# Reading a minibinder interface on an Actinomadura oxidase-family protein

The binder covers an exposed strand near the target's C-terminus, an acidic stretch with neighbouring hydrophobic residues, and the end of an early helix. The target is a pyridoxamine 5'-phosphate oxidase family protein from Actinomadura nitritigenes, possibly just one domain of it.

Target sequence: MTTGLQILDTDACLTLLRSVAVGRIAWATDDGTASILPVNFILDGTTLVFTTAPGSKTDAIQARRPLTLEADDLEPALRTAWSVIATGPAEIVTDPAEIQRLKTLPLAPWVSSPKPFFVRLTPEKITGRRIPLHPGGVTTEHIDPGGEPT

Starting binder, 77 residues: SKTIVVLRLSKAEIQRLIDKYKRKLAHPQNKDPEFTKNIKILIAIFKKILKAAKDNGDDEEVPVRVDEALAEALLQI

Computed backbone of the complex, before any changes:
Amino acid sequence: MTTGLQILDTDACLTLLRSVAVGRIAWATDDGTASILPVNFILDGTTLVFTTAPGSKTDAIQARRPLTLEADDLEPALRTAWSVIATGPAEIVTDPAEIQRLKTLPLAPWVSSPKPFFVRLTPEKITGRRIPLHPGGVTTEHIDPGGEPT
Amino acid sequence: SKTIVVLRLSKAEIQRLIDKYKRKLAHPQNKDPEFTKNIKILIAIFKKILKAAKDNGDDEEVPVRVDEALAEALLQI
């Protein structure tokens, strides 16, 4: 059993991102701080798609600032966790054929908006980390074929 | 030889994990067959343990024995 923090490869990261519906987007603002907001998202191929209400977020996208999406899952009963971060350029989807196609995907926002924009984040960097089952928090038994635990 | 990981979980924790794993299986984009296979096996093991422990209290810890490969699959959740 591997101990300590594990670094995940891209395929593992994408698999984990497909297993959750909520993440956070982050971007830098002009005053040197970061903005961060929760979003419902989906994967469309290797890109990340979420919706946003018209307004302030579109200014950052129009300024072509990179966006970061983070998603995680924490499991206190097992003391395990993972976190995936994807960073890259984002754009508002304007092609009507793409908008119609994206509407068929299962993006299930917890807060509805009457006319949301679709935003596509194209990751240039995907990193992920996992805290595995902690050996000090579990016990192990070693079984020989046909034998008793040792 | 074979390594078995022994988790000590209450029945309430096992039920919550079952519910969590079911939600992950129902997530519309979960298409990875190895991820799906391992989660279904874990759910089945947890359900079997709950059935065997029906007389235990909800907060009473019970042992959950999974082989090391399935324990590693818990890390993918």

All structures and binding outcomes here are computed predictions, not measurements. Each trial mutates the binder's parent sequence, the best design so far, and is judged against it.

## Trial 1

Problem: Binder K2 and I77 make backbone hydrogen bonds to target I143 and W82. Is K2→I + I77→L predicted to retain less affinity than the parent sequence?

Solution: Yes, less. Both bonds survive, while binder L74 loses target L78. The contacts do not show which mutation is responsible.

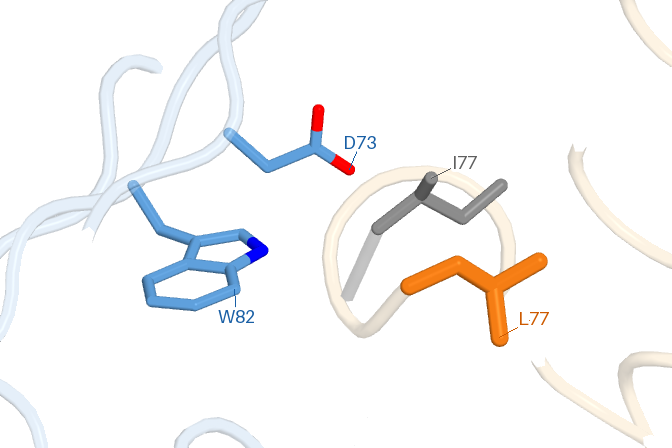
I77→L beside target D73 and W82, with the old side chain gray, the new orange and target residues blue. In every panel, a dashed line is a polar contact in that particular model; the description keeps to bonds found in a majority of the models.

## Trial 2

Problem: Binder T3 hydrogen-bonds to target H142, and H27 to the backbone of target R18, V20 and A21. Is T3→N + H27→D a stronger predicted binder?

Solution: No, far weaker. All these bonds disappear, and D27 only grazes target A21. Aspartate may suit this helix end poorly because it cannot donate hydrogen bonds to carbonyls.

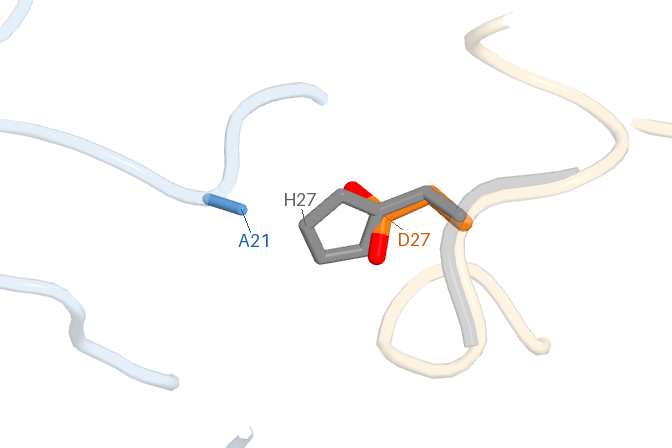
H27→D near target A21, with the old binder laid onto the new pose.

## Trial 3

Problem: Binder L17 rests on target E75 and L78, and L75 on target R130, P132 and L133. How does L17→F + L75→G look for predicted binding?

Solution: Unremarkable, with little change. F17 adds target A77, while G75 keeps only a backbone bond to target R130. The leucine at 75 may be dispensable.

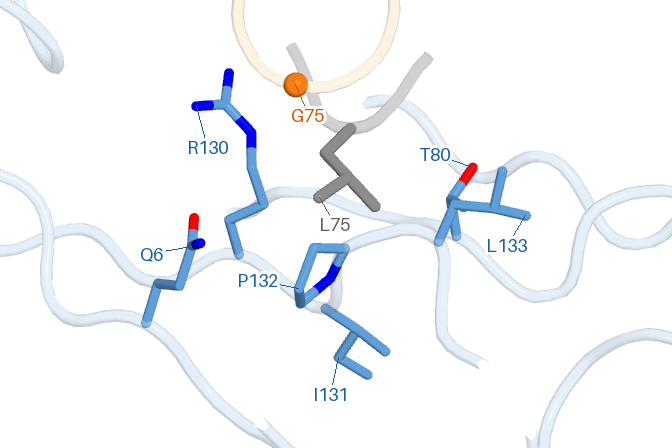
L75→G near target R130, P132 and L133.

## Trial 4

Problem: Binder L17 touches target E75 and L78; Q29 lies against target I42 and bonds to the L43 backbone. Is L17→I + Q29→I expected to bind more strongly?

Solution: No, much more weakly. I17 keeps its partners, but I29 trades target L43 for A21 and P106. Binder H27 loses target R18 and S19, so the branched side chain may disturb this loop.

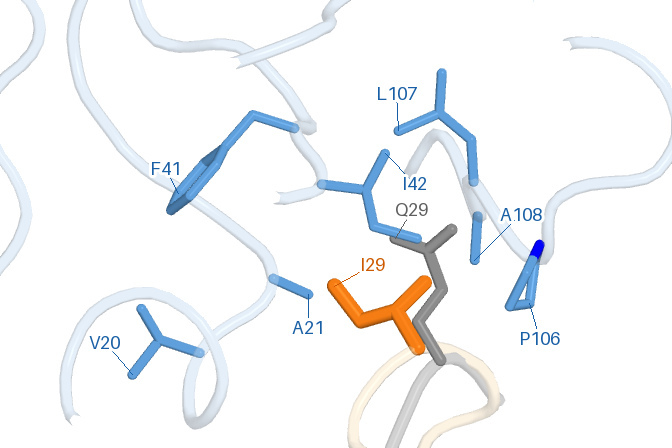
Q29→I near target A21, I42 and P106, with the old binder laid onto the new pose.

## Trial 5

Problem: Binder I4 pairs with the backbone of target E141, and F35 brushes target T15 and S19. Is I4→Y + F35→N predicted to bind less well?

Solution: No, about as well. Y4 keeps the pairing and adds target I143, while N35 has no lasting contact. Backbone pairing probably leaves this strand position some freedom.

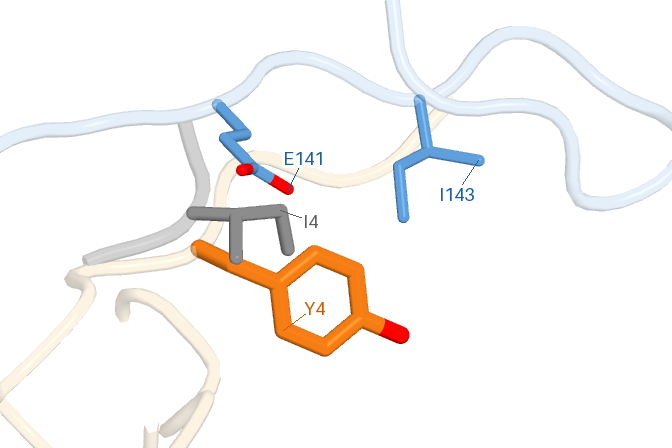
I4→Y beside target E141 and I143.

## Trial 6

Problem: Binder S1 skims target I143 to P145, and K20 forms salt bridges with target D73 and E75. Which word describes the predicted binding consequence of S1→P + K20→F?

Solution: Decline, and a large one. No reliable pose emerges. Phenylalanine cannot form salt bridges, a plausible cost, though the proline may contribute.

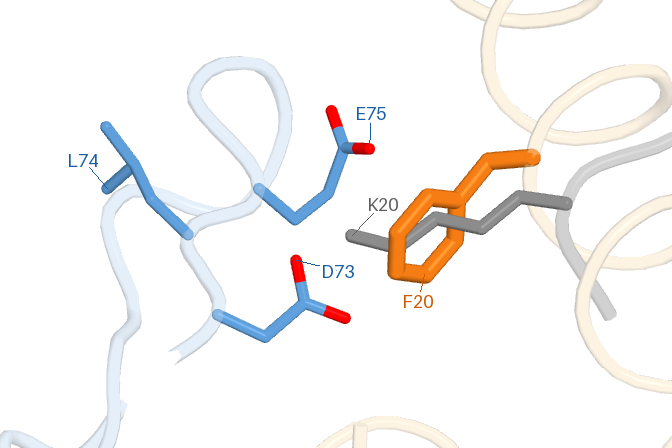
K20→F with target D73, L74 and E75.

## Trial 7

Problem: Binder T3 contacts target T140 and H142, while Q76 lightly touches target L16 and R130. Does T3→V + Q76→E retain less predicted affinity?

Solution: Yes, less, although E76 gains a salt bridge with target R130. V3 keeps target T140 but lacks the hydroxyl that bonded to H142, which may contribute.

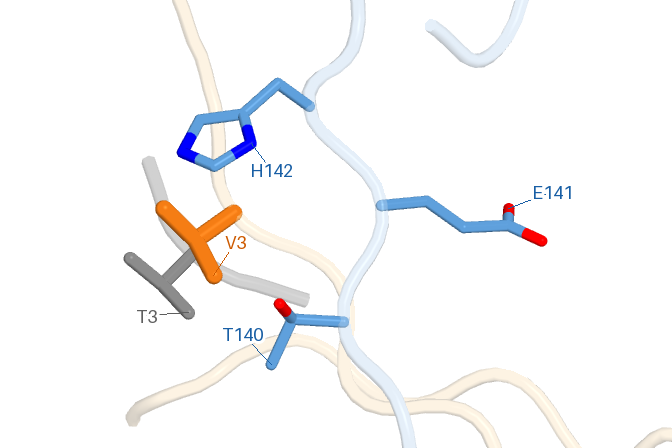
T3→V beside target T140, E141 and H142.

## Trial 8

Problem: Binder T3 sits against target T140 and H142, and R16 forms a salt bridge with target E75. Is T3→Y + R16→W a stronger predicted binder than the parent sequence?

Solution: No, far weaker. Y3 leans on target H142 without bonding, and W16 offers target E75 only a neutral hydrogen bond. Both added bulk and lost charge could hurt.

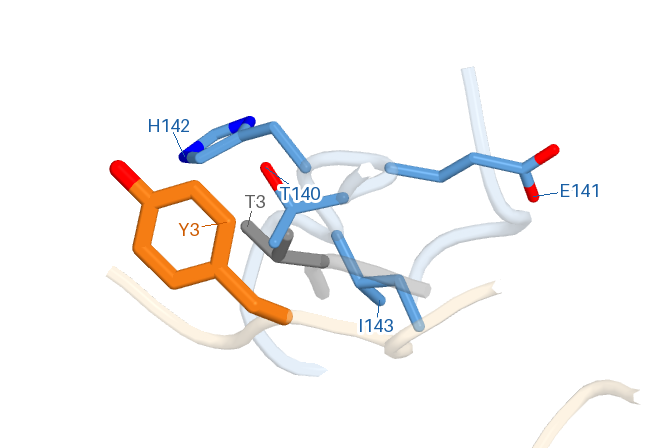
T3→Y along target T140 to I143.

## Trial 9

Problem: Binder I4 pairs with target E141, and E68 has no stable partner. What is the predicted binding outlook for I4→R + E68→S?

Solution: Essentially unchanged. R4 keeps the backbone pairing, and S68 stays unengaged. Binder T3 loses its bond to target H142, so that bond alone is unlikely to explain the earlier declines.

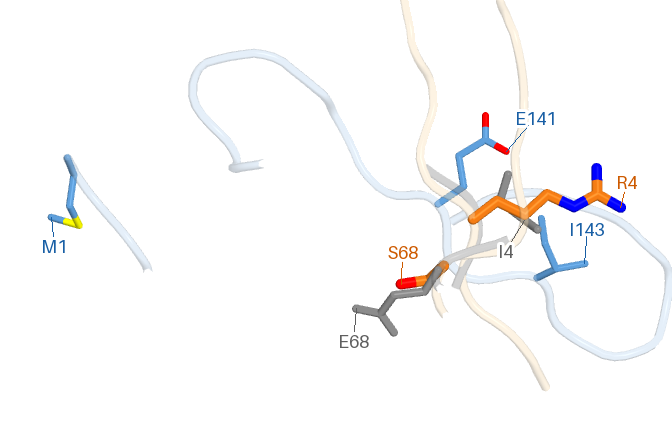
I4→R + E68→S with target M1, E141 and I143.

## Trial 10

Problem: Binder V6 pairs with target T139 and rests on E141, while R16 bridges to target E75. Is V6→N + R16→I expected to bind more strongly?

Solution: No, far more weakly. N6 adds hydrogen bonds to target T139 and E141, but I16 scarcely reaches target E75. The new bonds apparently cannot replace the lost packing and charge.

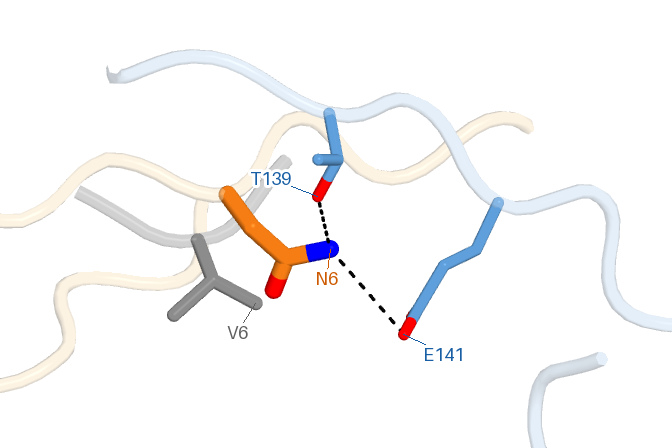
V6→N beside target T139 and E141.

## Trial 11

Problem: Binder F35 brushes target T15 and S19, and Q76 brushes target L16 and R130. Does F35→Y + Q76→S bind less well in the prediction?

Solution: No, better, and it becomes the parent sequence. Y35 settles against target T15 and S19, and S76 hydrogen-bonds to target R130. Hydroxyl groups plausibly suit these polar surroundings, though neither mutation is tested alone.

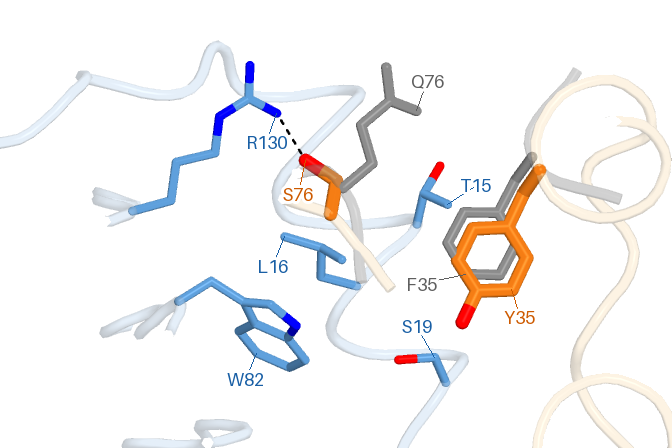
F35→Y + Q76→S near target T15, S19 and R130.

## Trial 12

Problem: Binder V6 contacts target T139 and E141, and Y21 grazes target L78. What is the predicted effect of V6→K + Y21→F on binding?

Solution: Decline. K6 keeps the backbone bond but leaves target E141, and F21 makes no lasting contact. As with N6, binder V5 loses target V138, suggesting that valine at 6 helps seat the strand.

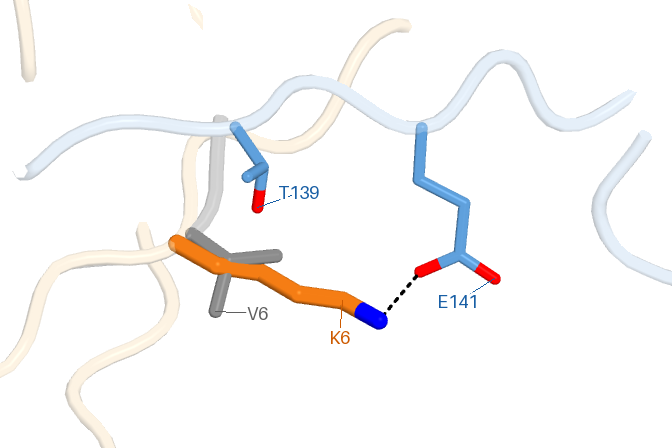
V6→K beside target T139 and E141.

## Trial 13

Problem: Binder R16 forms a salt bridge with target E75, and A71 just reaches target L133. Is R16→Y + A71→W predicted to retain less affinity?

Solution: Yes, less. W71 touches target M1, while Y16 lies against target E75 and hydrogen-bonds to it. A neutral donor again seems a poor substitute for a positive charge.

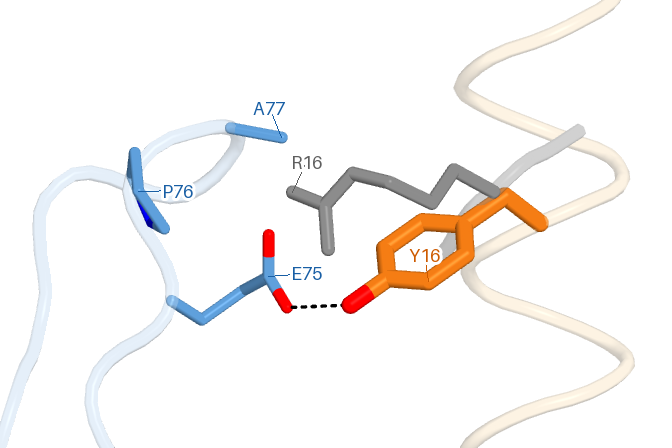
R16→Y beside target E75, P76 and A77.

## Trial 14

Problem: Binder R16 and R65 form salt bridges with target E75 and E141, respectively. Is R16→F + R65→Y a stronger predicted binder than the parent sequence?

Solution: No, far weaker. F16 hardly touches target E75, and Y65 moves to target P149. Binder R8 takes over target E141, making the lost charge at 16 the likelier cause.

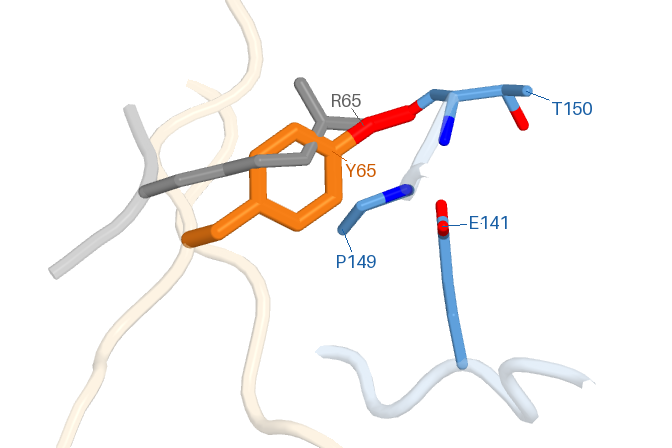
R65→Y with target E141, P149 and T150.

## Trial 15

Problem: Binder Q29 contacts target R18, I42 and L43, and R65 bridges to target E141. How does Q29→S + R65→H look for predicted binding?

Solution: About the same. S29 keeps only target I42, and H65 disengages. Binder R8 again pairs with target E141, which may compensate.

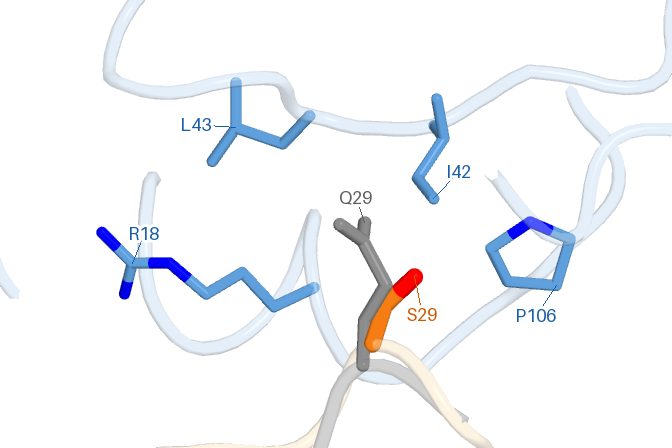
Q29→S near target R18, I42 and L43.

## Trial 16

Problem: Binder Q29 touches target R18, I42 and L43, and L74 rests on target L78. Is Q29→A + L74→I expected to bind more strongly?

Solution: No, more weakly. A29 keeps just target I42, I74 nearly leaves target L78, and binder Y35 loses target T15. Since a small residue at 29 was tolerated, poorer hydrophobic fit at 74 is a reasonable suspect.

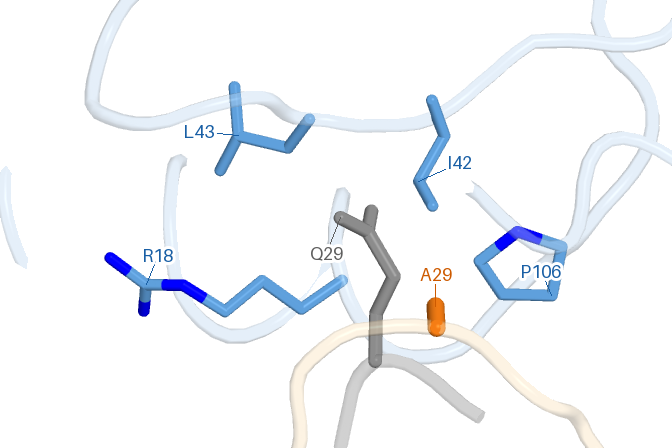
Q29→A near target R18, I42 and L43.

## Trial 17

Problem: Binder E13 touches target A77, and K20 bridges to target D73 and E75. Is E13→R + K20→R predicted to bind less well?

Solution: Yes, much less well, with no dependable pose. Arginine preserves the charge at 20, so lysine's shape may matter, or R13 may be disruptive.

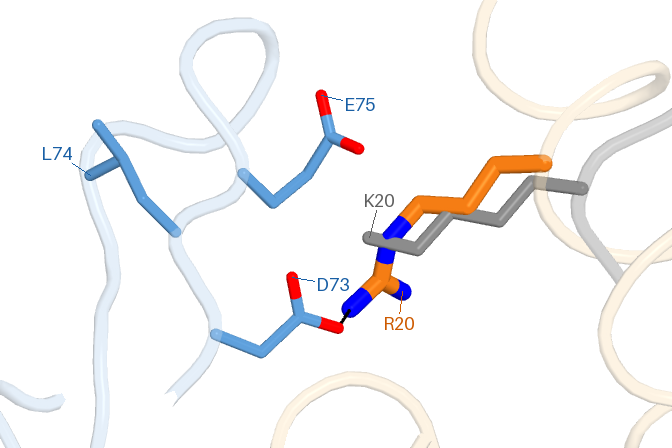
K20→R with target D73, L74 and E75.

## Trial 18

Problem: Binder H27 bonds to the target R18 backbone and touches S19 and V20; Q29 contacts target R18, I42 and L43. What verdict sums up the predicted binding change for H27→R + Q29→A?

Solution: Negligible. R27 adds target A21 and a bond to the V20 backbone, while A29 keeps only target I42. Gain and loss may cancel.

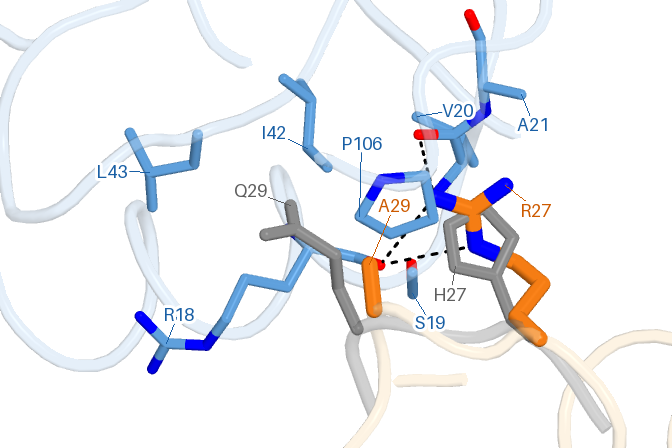
H27→R + Q29→A near target R18 to A21, I42 and L43.

## Trial 19

Problem: Binder H27 contacts target R18, S19 and V20, and L75 lies against target T80, R130, P132 and L133. Does H27→R + L75→D retain less predicted affinity?

Solution: No, it holds more and is carried forward. R27 bonds to the backbone of target R18 and V20, where a positive donor should suit the helix end. D75 gives up the packing but makes a backbone bond to target R130. Arginine brought no net gain alongside A29, so keeping Q29 or adding D75 may matter too.

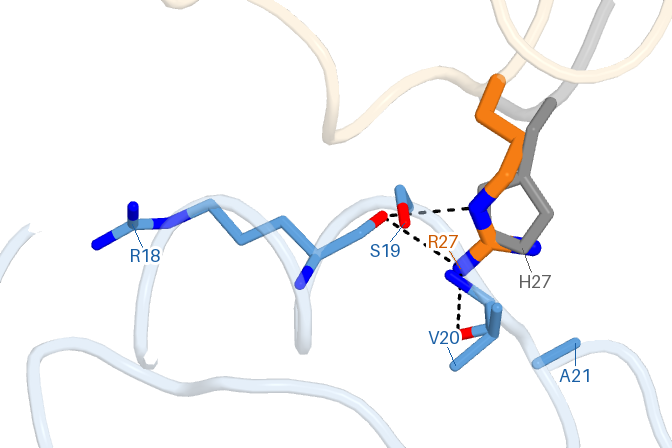
H27→R beside target R18, S19, V20 and A21.

## What this target wants

The best design carries H27→R + F35→Y + L75→D + Q76→S. It is predicted to bind better than the start, with a confidently modelled interface.

Final binder: SKTIVVLRLSKAEIQRLIDKYKRKLARPQNKDPEYTKNIKILIAIFKKILKAAKDNGDDEEVPVRVDEALAEALDSI

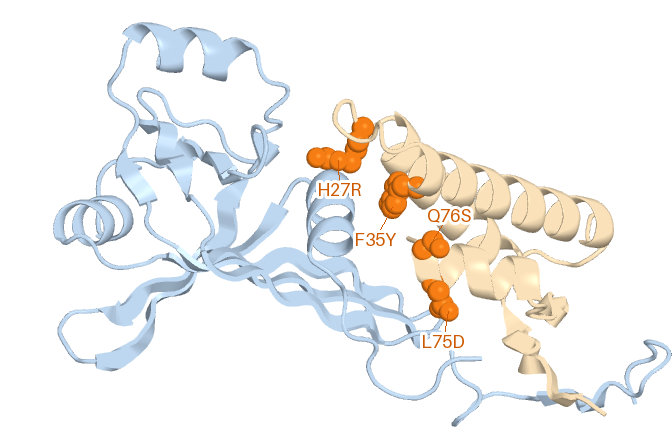
The final complex, with the target pale blue, the binder pale orange and side chains that differ from the start as orange spheres.

Because the mutations come in pairs, preferences at single positions are inferences. The predictions favor a binder strand paired through positions 2, 4 and 6 with target I143, E141 and T139, keeping compact T3 and V6. They favor binder R16, K20 and K24 facing acidic target D73 and E75, and leucine at binder 74 against target L78.

At the target's helix end, they favor a hydrogen-bond donor such as arginine at binder 27, with Y35 against target T15 and S19. Binder D75 and S76 suit the region around target R130. Binder positions 4, 65 and 68 appear more forgiving.

The predictions argue against neutral replacements for binder R16, aspartate at 27, isoleucine at 29, and substitutions for T3, V6 or K20.